Substitutions in a nanobody against a DUF4224 domain-containing protein

The target is a DUF4224 domain-containing protein from Castellaniella.

Target sequence: MPETGILLTRAQLEELTGTKQPARMADWLEQRHWVYEPATRRGEIPRVSRQHFEARMSGKSNTPRRNGPRLDFLTAR

Starting nanobody, numbered sequentially along the chain: QVQLVETGGGLVQAGGSLRLSCAASGNLSRFIAIGWFRQAPGKQRELVAAILLRTTAVYADSVKGRFTISRDNTKGSVYLQMNSLKPEDTAVYYCAAISRDDLDFEYQYWGRGTQVTVSS

All structures and effects on binding described here were computed, and none has been tested by experiment.

1. L103->F + D104->V, both in CDR3, left predicted affinity about where it was. The starting nanobody could not be placed reliably on the target. In the variant, F103 lay against target R32, while V104 found no lasting partner. The starting design remained the current lead.

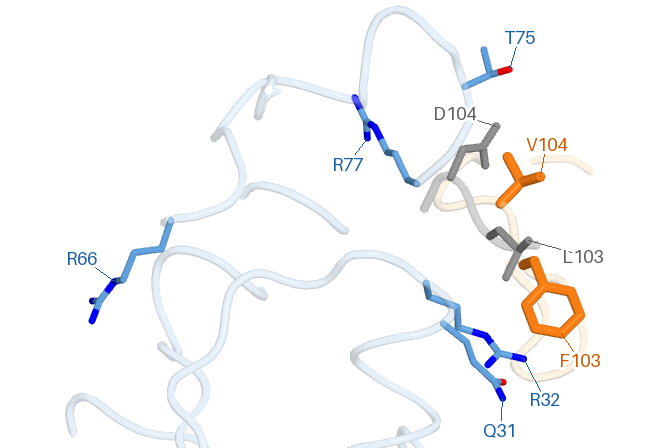
L103->F + D104->V near target Q31, R32, R66, T75 and R77, with old side chains in gray, new ones in orange and target residues in blue. Only one of the repeated predictions is pictured each time, with dashes for its possible hydrogen bonds; the discussion ignores those that don't recur across predictions.

2. T55->S in CDR2 + D102->S in CDR3 made no appreciable difference to computed binding. The position of the nanobody was uncertain both before and after, so there were no contacts to interpret. Neither serine was kept.

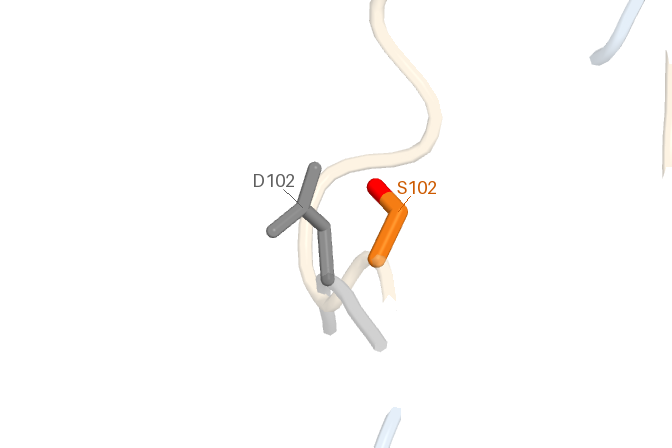
D102->S, with no target residue near enough to be drawn.

3. I32->L in CDR1 was predicted to stabilize the complex greatly. The nanobody now took up a well-defined position, with L32 against target L16 and W28. Leucine and isoleucine are equally large, but leucine branches one carbon farther from the backbone, and that shape probably suited this hydrophobic patch better. This design became the current lead.

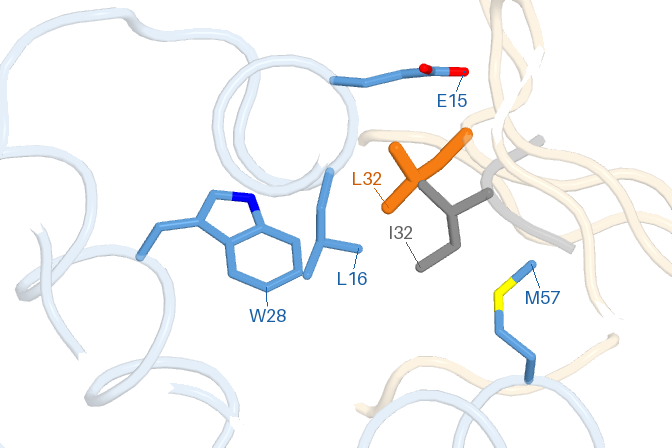
I32->L with target E15, L16, W28 and M57.

4. With R30->S + A33->V in CDR1, predicted affinity increased. Binder position 30 made no persistent target contact as either residue, and position 33 met target M57 as both alanine and valine. The larger valine may have fitted the methionine more snugly, but the substitutions were not tested separately, so neither can take the credit. Both were carried forward in the current lead.

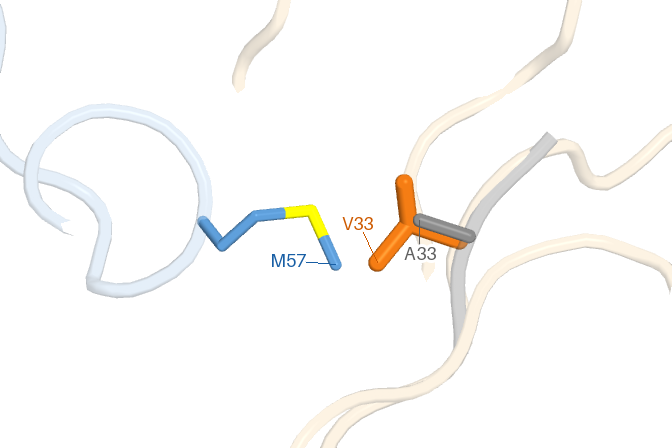
A33->V with target M57.

5. Y107->L in CDR3 made the modelled interaction much weaker. The tyrosine had hydrogen bonded to the backbone of target M57 and rested against M57 and G59. With leucine, the complex no longer had a dependable arrangement. Leucine offers neither a hydroxyl nor a flat ring, and either loss could have mattered. Y107 stayed.

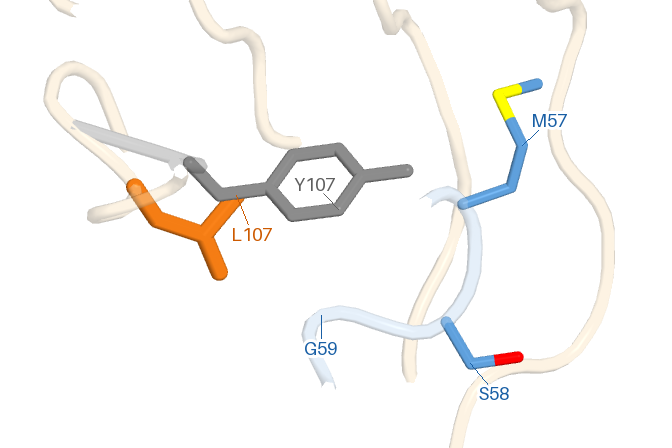
Y107->L, laid onto the earlier design's pose, with target M57, S58 and G59.

6. Computed binding was essentially unchanged by L53->H in CDR2. A backbone hydrogen bond from binder L53 to target E15 gave way to a packing contact between the histidine and E15, and binder L32 lost touch with target L16. The contacts do not show why these changes had so little net effect. The current lead was retained.

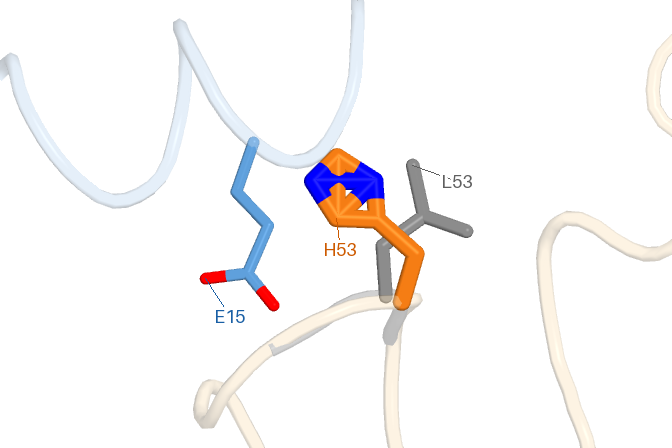
L53->H with target E15.

7. The calculation was indifferent to T55->V in CDR2 + D102->N in CDR3. Binder position 55 kept its backbone hydrogen bond to target E15, and position 102 only grazed target R32 before and after. Valine resembles threonine without the hydroxyl, so that group seemed dispensable, as did the charge of D102. Neither substitution was adopted.

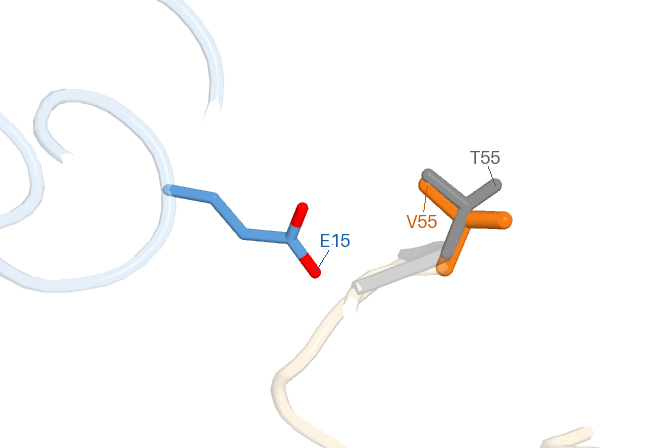
T55->V with target E15.

8. L52->K in CDR2 was predicted to destabilize the complex severely. The leucine had nestled among target E15, L16, F53 and M57, whereas the lysine variant could not be positioned with confidence. Although E15 might look like a partner for lysine, the other neighbors are nonpolar, and burying a charge among them was probably costly. L52 was kept.

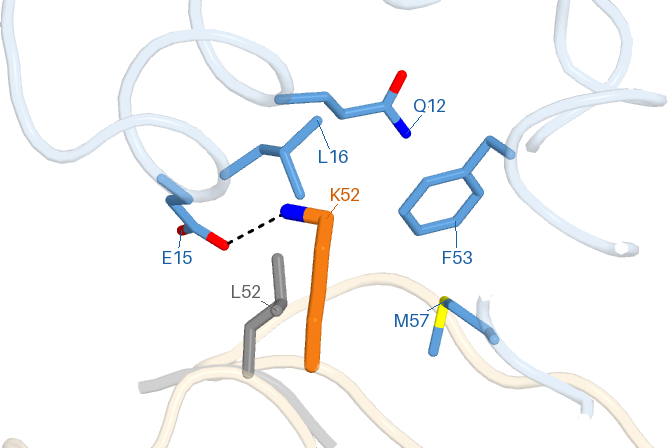
L52->K with target Q12, E15, L16, F53 and M57.

9. After L53->F in CDR2, the modelled interaction was about as strong as before. The backbone hydrogen bond from this position to target E15 disappeared, and the phenylalanine merely brushed E15. As with histidine, a ring was tolerated but apparently found little useful surface to cover. The current lead stood.

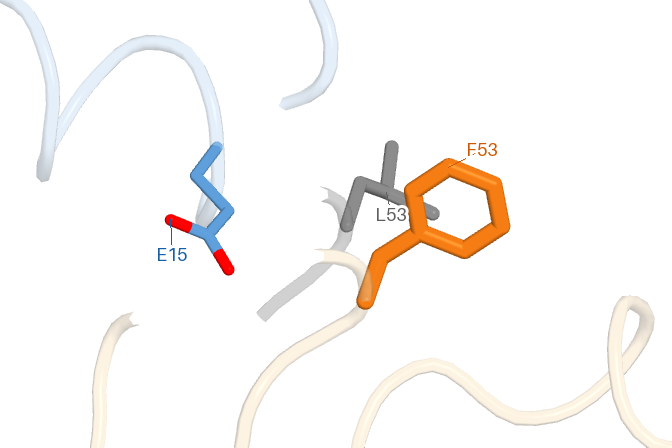
L53->F with target E15.

10. Computed binding went down sharply with F105->D in CDR3. The phenylalanine had sat among target L16, W28, W34, R56 and M57. Aspartate instead formed salt bridges with target R32 and R56 and a hydrogen bond to W34, while binder D104 lost its backbone hydrogen bond to R56. Charge pairs must pay for the water they displace, and these apparently could not make up for a buried aromatic ring. F105 remained.

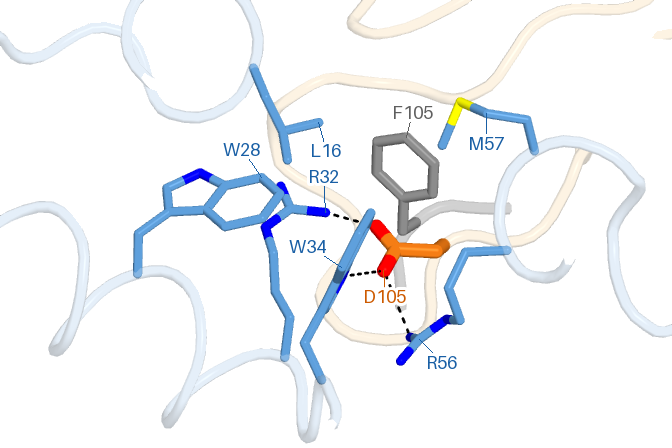
F105->D with target L16, W28, R32, W34, R56 and M57.

11. R54->V + T55->G in CDR2 was disfavored by the calculation. Both positions kept their backbone hydrogen bonds to target E15, and V54 still leaned on it. Elsewhere, binder L53 lost its hydrogen bond to E15, binder T56 left target Q12 and binder L103 left target R32, though the backbone of binder D102 gained a hydrogen bond to R32. Removing a positive charge near E15 or loosening the loop with glycine could each explain the result. The pair was discarded.

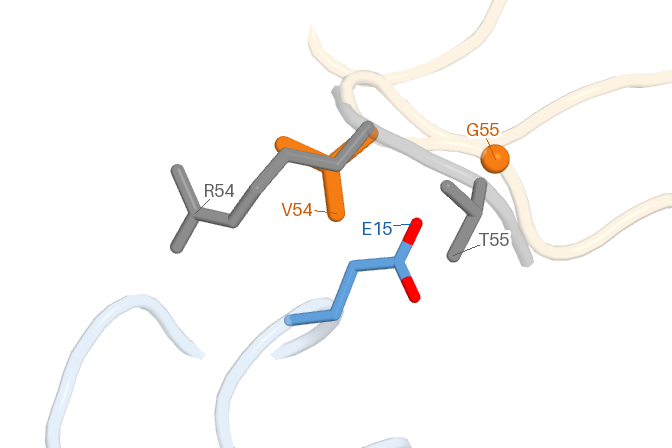
R54->V + T55->G with target E15.

12. D104->G in CDR3 had no notable effect on predicted affinity. Aspartate and glycine made the same backbone hydrogen bond to target R56. Because that bond survived removal of the whole side chain, the main chain seemed to be what counted here. The current lead kept D104.

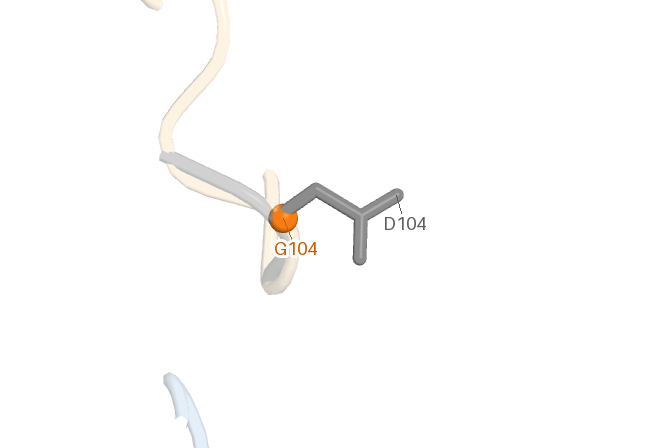
D104->G, with no target residue within drawing range.

13. E106->D in CDR3 was predicted neither to stabilize nor to destabilize the complex appreciably. The glutamate had formed a salt bridge with target R65, while aspartate, one carbon shorter, held no regular target contact. That bridge probably contributed little, as is common for charge pairs exposed to water. E106 was left in place.

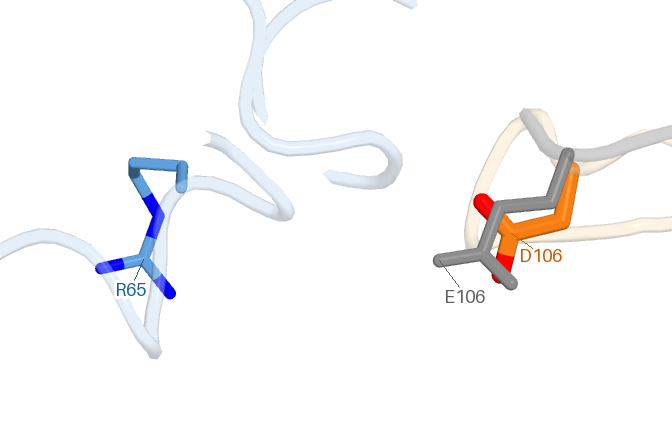
E106->D with target R65.

14. With L53->T in CDR2, the modelled interaction got stronger. Threonine made the same backbone hydrogen bond to target E15 as leucine, so the contacts do not explain the gain. Unlike leucine, histidine and phenylalanine, it is small and branched next to the backbone, which may have suited the loop's shape. This design became the current lead.

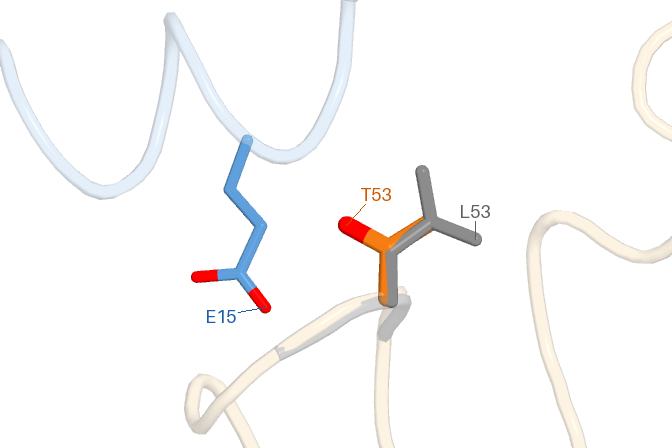
L53->T with target E15.

15. Predicted affinity decreased steeply with A50->G + L52->S in CDR2. Binder position 50 stayed at the fringe of target M57. S52 hydrogen bonded to target E15 but gave up the leucine's packing with E15, L16, F53 and M57. The nanobody shifted, and binder R100 lost its backbone hydrogen bond to target R32. Lost hydrophobic contact at position 52 is a plausible cause, in line with the lysine result, although glycine may have contributed. Neither was kept.

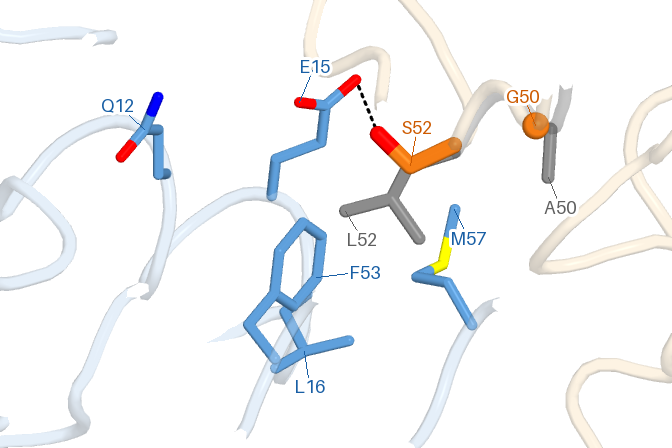
A50->G + L52->S with target Q12, E15, L16, F53 and M57.

16. V58->Y in CDR2 sent computed binding down. The valine had fitted against target F53, E54 and M57. Tyrosine retained E54 and M57 but lost F53, and the nanobody moved on the target. The ring was probably too bulky for a space that suited a compact side chain, and V58 stayed.

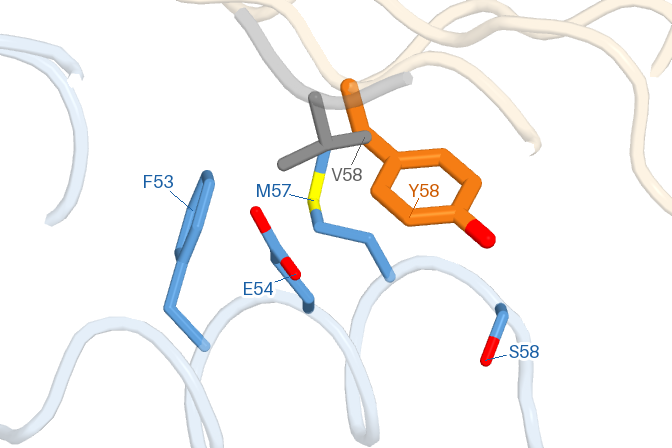
V58->Y with target F53, E54, M57 and S58.

17. The calculation disfavored I51->L in CDR2. Both residues made only marginal contact with target M57, but their neighbors changed. Binder L52 lost M57, binder T53 exchanged its backbone hydrogen bond to target E15 for another hydrogen bond and packing there, and binder T55 gained a hydrogen bond to E15. The isoleucine may therefore have acted indirectly, by holding L52 in position. It was retained.

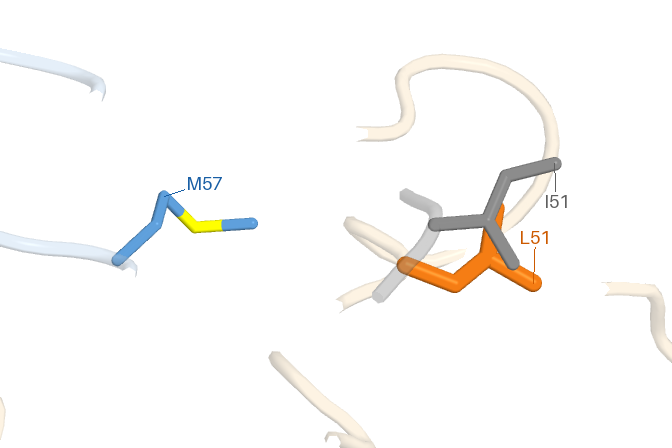
I51->L with target M57.

18. L52->W in CDR2 lowered predicted affinity drastically. The leucine's fit among target E15, L16, F53 and M57 was replaced by a complex with no trustworthy geometry. Tryptophan is hydrophobic but much larger, so, together with lysine and serine, it suggested that this site selects for size as well as nonpolar character. The current lead was unchanged.

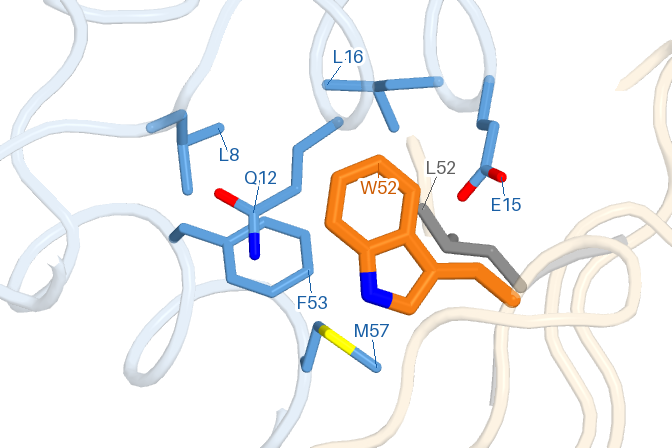
L52->W with target L8, Q12, E15, L16, F53 and M57.

The best design overall was design 14, which carried R30->S + I32->L + A33->V + L53->T. It had a confidently modelled interface and far higher predicted affinity than the starting nanobody.

Final sequence: QVQLVETGGGLVQAGGSLRLSCAASGNLSSFLVIGWFRQAPGKQRELVAAILTRTTAVYADSVKGRFTISRDNTKGSVYLQMNSLKPEDTAVYYCAAISRDDLDFEYQYWGRGTQVTVSS

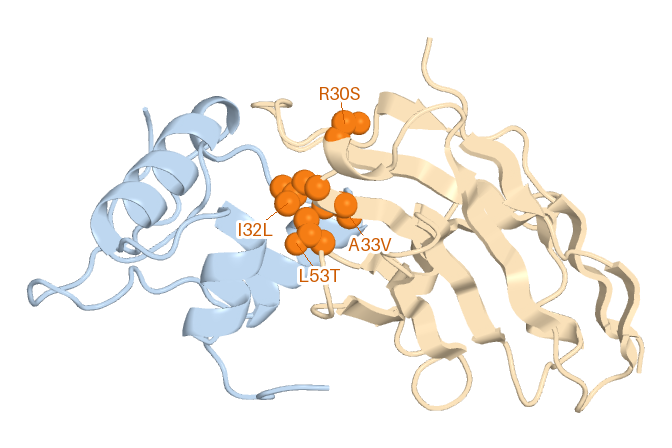
The whole final complex, with the target in pale blue, the binder in pale orange and the side chains that differ from the start as orange spheres.

Against this target, the predictions favor well-fitted nonpolar side chains on the surface formed by target L16, W28, F53 and M57. On the binder, that means leucine at 32 and 52, phenylalanine at 105, a compact valine at 58, and tyrosine at 107, which also hydrogen bonds to the backbone of target M57. Binder V33 adds contact with M57 but was only tested together with S30. Framework residues F37 and L47 lie against target S58 and were never varied.

The favored polar contacts rely heavily on the binder's backbone. Binder residues 53 to 56 surround target E15 with main-chain hydrogen bonds, joined by a salt bridge from R54, and threonine was the best residue tried at 53. In CDR3, the backbones of R100 and D104 bond to target R32 and R56, respectively. The substitutions tried at binder positions 102, 104 and 106 mattered little.

The predictions argue against charged, small polar or oversized residues at binder position 52, a bulky ring at 58, and leucine at 51 or 107. They also disfavor replacing R54 and T55 together with valine and glycine. Finally, they warn against trading hydrophobic packing for polar bonds, since even new salt bridges did not compensate for the loss of binder F105.